# Side-chain preferences at a nanobody–esterase interface

The starting design was a nanobody modelled against the loops and helices of an SGNH hydrolase-type esterase domain-containing protein from Bacillota. All structures and binding effects were computed rather than measured.

Target: MIRGGKSMLKGNGKEYGFVHIKPLENSPLAGQDICILGSSVVYGEASGQEAVGEYLAARLSAKLTKEAVSGTTLVDDGSDSYIQRMQHKIDSRKHFSLFICQLSTNDATAGKPLGEISEGRELKDFDTSTVTGAVEYIICYAKQTWGCPVVFFTESRYDSAQYDAMVGRLRELRDKWDIGILDLWDNADFNNITDGERRLYMADDVHPTKAGYRDWWGPEIEKQLLAFI

Starting nanobody: EVQLVESGGGLVKPGGSLRLSCAASGRLSSTFTLAWFRQAPGKEREFVSAINSRGITNYADSVKGRFTISRDNAKNSLYLQMNSLRAEDTAVYYCAAARIALKEFYPSHFRYWGQGTLVTVSS

With each chain numbered sequentially, the binder's CDR3 made most of the contacts. Its R99, I100 and A101 lay against target L29, S97, C148, F228 and I229, while CDR1 reached target D178 and CDR2 the backbone of target Q144 and T145.

## CDR3 along the target's P28 loop

The first step, L102→H, replaced a leucine resting on target Q32. The substitution compromised predicted affinity and was set aside. Histidine touched target P28 and Q32 and hydrogen-bonded to the S27 backbone, but the pose shifted and CDR1 lost contacts with target C148, P149 and D178, which may have outweighed the gain.

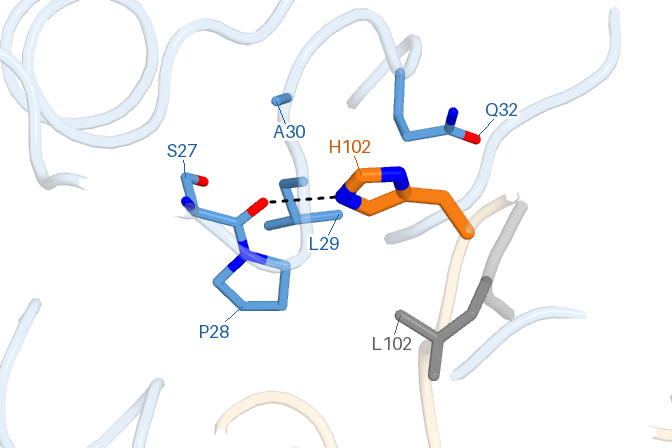
L102→H near target S27, P28 and Q32, with the old side chain gray, the new one orange and target residues blue. Only one of the repeated predictions is pictured each time, with dashes for its possible hydrogen bonds; the discussion ignores those that don't recur across predictions.

H109→N altered a residue that lay on target P28 and bonded to the A30 backbone. With it, the target was predicted to be held more tightly, and the variant became the current lead. In a shifted pose, asparagine still touched target P28 but bonded to the N26 backbone, suggesting that the smaller amide fitted this loop more comfortably.

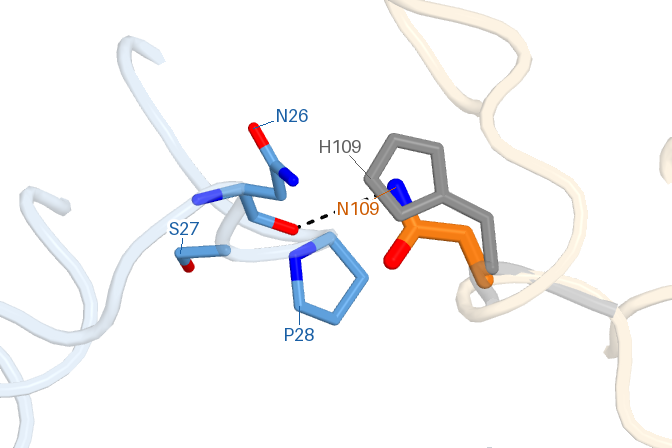
H109→N beside target N26, S27 and P28.

I100→F enlarged a side chain nestled among target P28, L29, P149 and I229. This variant was predicted to bind far less readily than the current lead. Phenylalanine kept those partners and added target S97, but the binder moved, possibly because the rigid ring could not otherwise be accommodated.

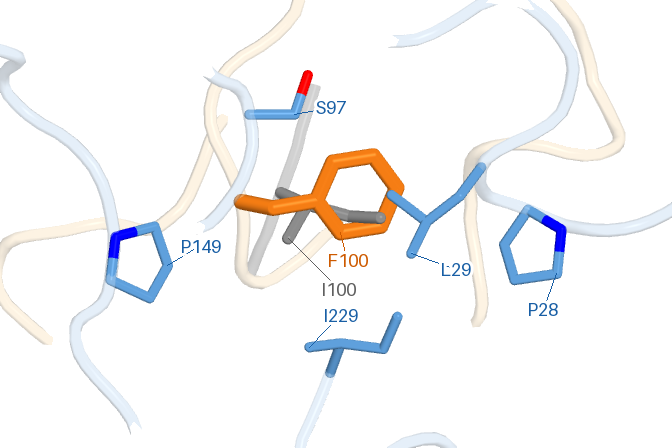
I100→F among target P28, L29, S97, P149 and I229.

Y106→R removed a tyrosine that leaned on target N26. Modelled association was favored over the current lead, and the substitution was carried forward. Arginine bonded to the target's A30 backbone, and the pose shifted so that binder S29 bonded to target D178 and binder A101 to target H95. The benefit may have come from this reseating, although binder R99 lost its salt bridge to target D178.

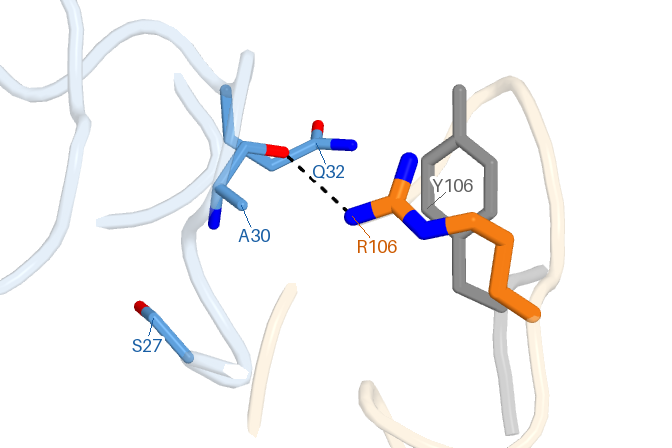
Y106→R near target S27, A30 and Q32.

## CDR3 between target I229 and P28

A98→V changed an alanine that only grazed target I229. Relative to the current lead, it raised predicted affinity and was retained. Valine made fuller contact with that isoleucine, probably filling a small hydrophobic gap, and binder I100 gained contacts with target P28 and S97.

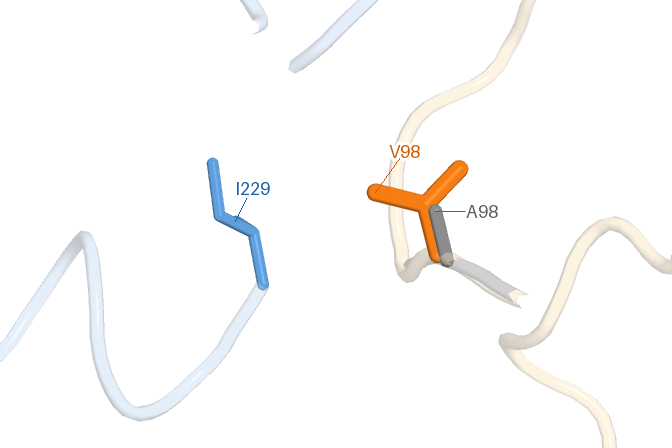
A98→V beside target I229.

V98→Y then replaced the valine lying against target I229. Predicted affinity was severely compromised, so valine stayed. Tyrosine reached both target P28 and I229, but binder L102, N109 and R111 each lost a contact with target Q32 or P28. The site apparently rewarded more bulk than alanine offered, yet could not take a large ring without disturbing its neighbors.

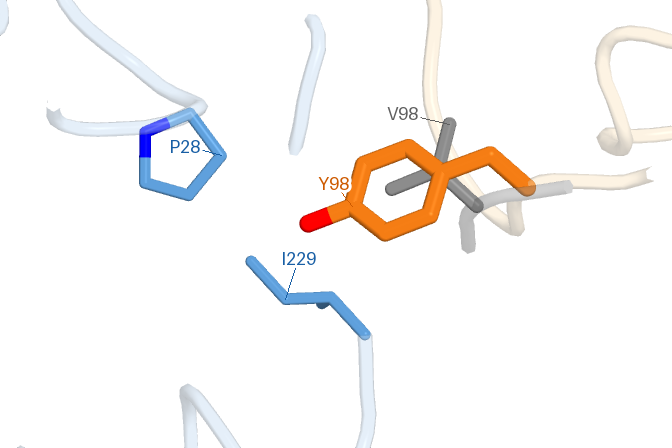
V98→Y against target P28 and I229.

I100→L moved the branch point of a side chain touching target P28, L29, S97 and I229. The target was expected to be held about equally tightly, and the current lead stood. Leucine kept the same partners, suggesting that aliphatic character mattered more than exact branching.

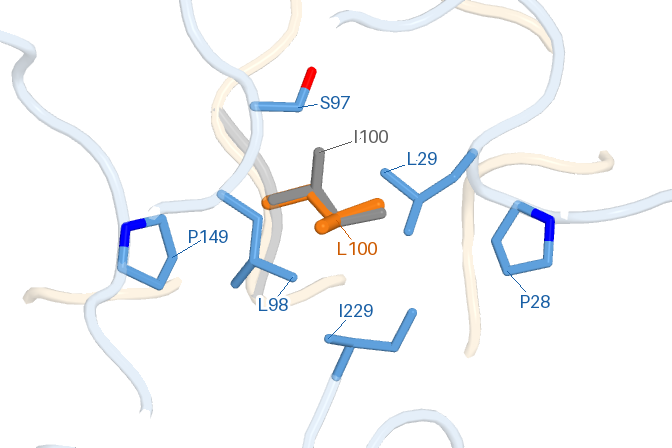
I100→L among target P28, L29, S97 and I229.

N109→F removed an amide that by then bonded to the backbone of target P28. The nanobody was predicted to bind much as before, and asparagine was kept. The ring lay on target P28 and Q32, while binder L102 lost contact with the latter. New packing may have roughly repaid these losses.

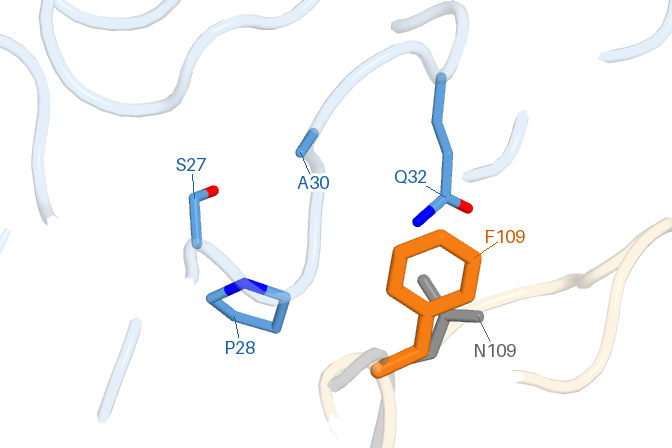
N109→F beside target P28 and Q32.

## Around target D178, K143 and S97

In CDR1, T31→S trimmed a threonine that touched and hydrogen-bonded to target D178. Computed association was on par with the current lead, which remained unchanged. Serine bonded to the same aspartate through both side chain and backbone, so the methyl group seemed dispensable.

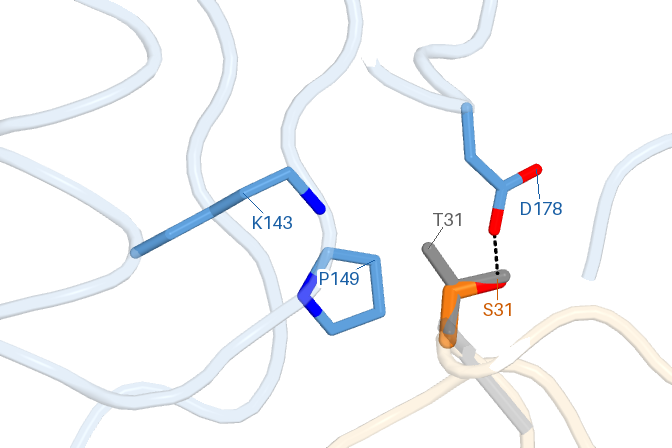
T31→S near target K143, P149 and D178.

In CDR2, R54→G deleted a side chain bonded to the backbone of target K143 and Q144. It left predicted affinity near baseline and was not adopted. Glycine made no consistent contact, implying that those bonds contributed little net benefit, perhaps because water could replace them.

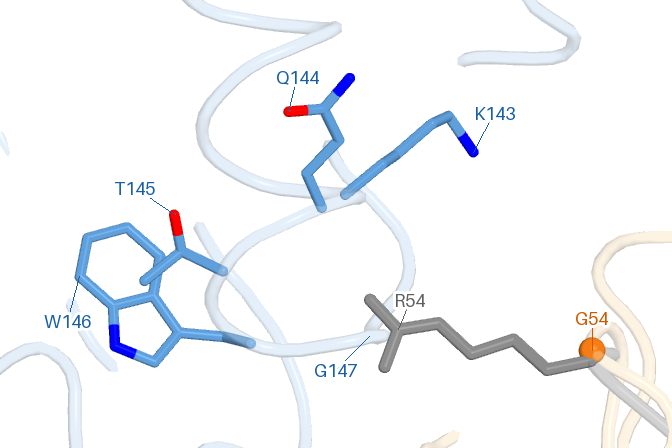
R54→G opposite target K143 through G147.

Back in CDR3, A101→E altered an alanine that sat against target S97 and C148 and bonded through its backbone to target H95 and S97. Modelled affinity fell far below that of the current lead. Glutamate bonded to target H95, but the pose shifted and its backbone engaged target Q32 in place of its former partners. A long, charged side chain probably could not fit where the methyl had allowed close backbone pairing.

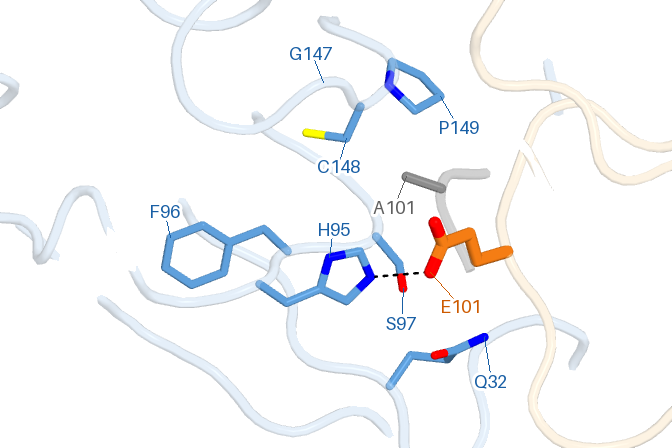
A101→E among target Q32, H95, S97 and C148.

T31→R replaced the CDR1 hydroxyl bonded to target D178. With this substitution the target was predicted to be held more weakly, and threonine was retained. Arginine touched target D178 without forming a salt bridge and lay against the similarly charged K143. Since serine was tolerated, repulsion and the lost hydrogen bond were plausible causes.

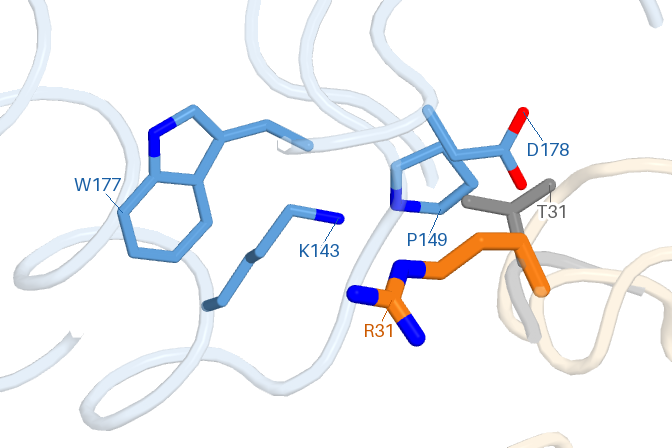
T31→R near target K143 and D178.

R54→E reversed the charge of the CDR2 residue bonded to the target's K143 and Q144 backbone. The variant was predicted to bind about as readily as the current lead and was not kept. Glutamate merely brushed target K143 and G147, supporting the inference from glycine that little depended on this position.

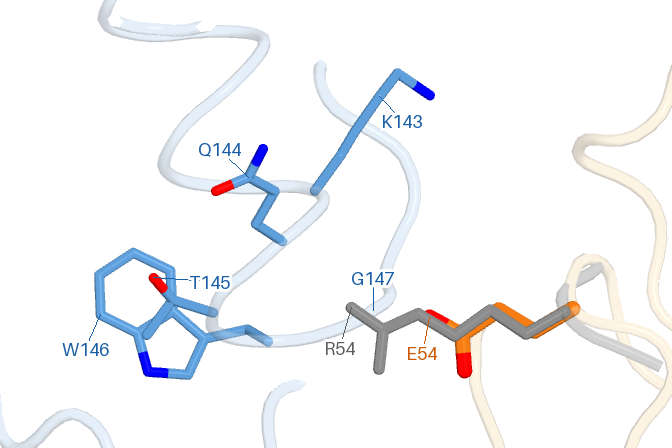
R54→E opposite target K143, Q144 and G147.

## The target's C-terminal patch and nearby D178

R111→Y replaced a CDR3 arginine that lay across target P28, L226 and I229 and bonded to the L226 backbone. Predicted association was strongly disfavored relative to the current lead. No reliable binding geometry emerged, so tyrosine's contacts could not be assigned. Arginine's flexible reach and hydrogen-bonding tip may both have mattered.

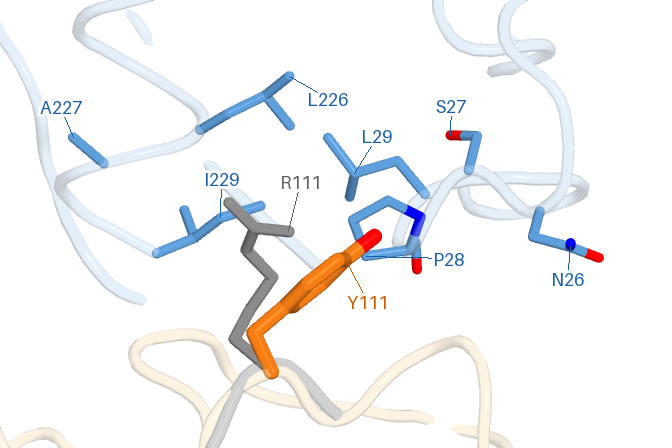
R111→Y, overlaid on the earlier pose, near target P28, L226 and I229.

I100→M put an unbranched chain where isoleucine touched target P28, L29, S97 and I229. Computed affinity stayed near that of the current lead, and isoleucine remained. Methionine preserved these contacts and added target L98. Like leucine, it probably adapted to a space that suited phenylalanine poorly, although the ring had been tried in an earlier lead.

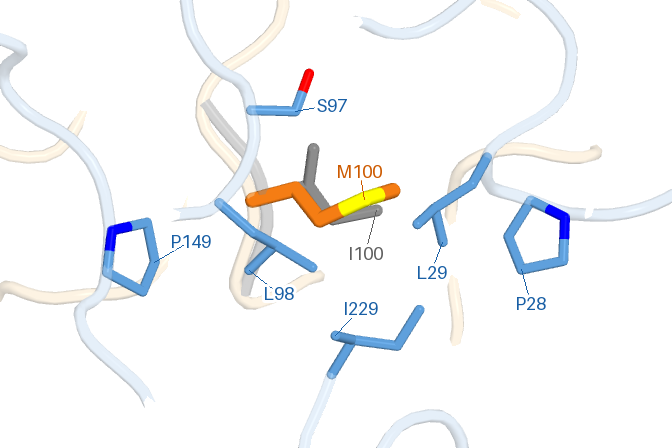
I100→M among target P28, L29, S97, L98 and I229.

S30→D changed a CDR1 serine in marginal contact with target D178. Predicted affinity was essentially conserved, and the substitution was not taken up. Aspartate brought a like charge near target D178, a cost perhaps offset as binder S29 settled against that residue and binder T31 against target P149.

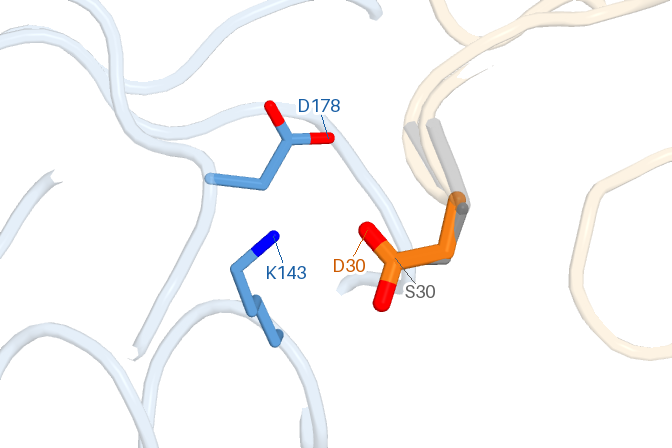
S30→D near target K143 and D178.

## The interface as a whole

The best design overall carried A98→V/Y106→R/H109→N. It ranked far above the start in predicted binding, and its interface was modelled with confidence.

Final nanobody: EVQLVESGGGLVKPGGSLRLSCAASGRLSSTFTLAWFRQAPGKEREFVSAINSRGITNYADSVKGRFTISRDNAKNSLYLQMNSLRAEDTAVYYCAAVRIALKEFRPSNFRYWGQGTLVTVSS

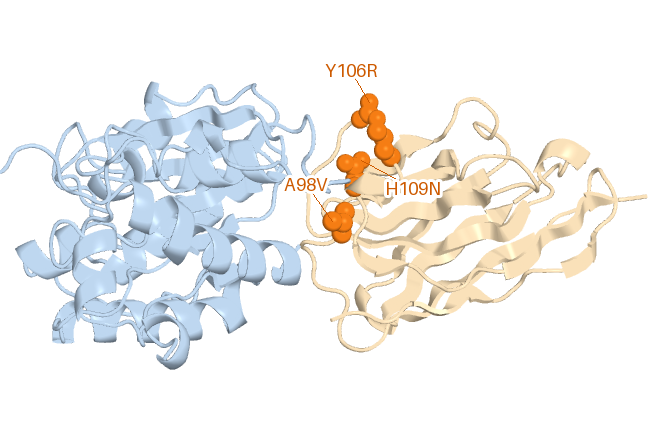
The final complex, with the target pale blue, the binder pale orange and the side chains of A98→V/Y106→R/H109→N as orange spheres.

The predictions favored an interface carried by CDR3. On the binder, this meant valine at 98 against target I229, an aliphatic or flexible hydrophobic chain at 100, and a small residue at 101 that allowed backbone pairing with target S97. Arginine was preferred at 111, spanning target P28 and the C-terminus. Binder R99 also engaged that terminus but was never varied.

At the binder's periphery, asparagine outranked histidine at 109, with phenylalanine comparable to asparagine. Arginine outranked tyrosine at 106, although direct contacts in the final model did not explain why. A small hydroxyl side chain suited 31, whereas 30 and 54 tolerated what was tried. The predictions argued against aromatic rings at 98, 100 and 111, glutamate at 101, histidine at 102, and arginine at 31 beside target K143.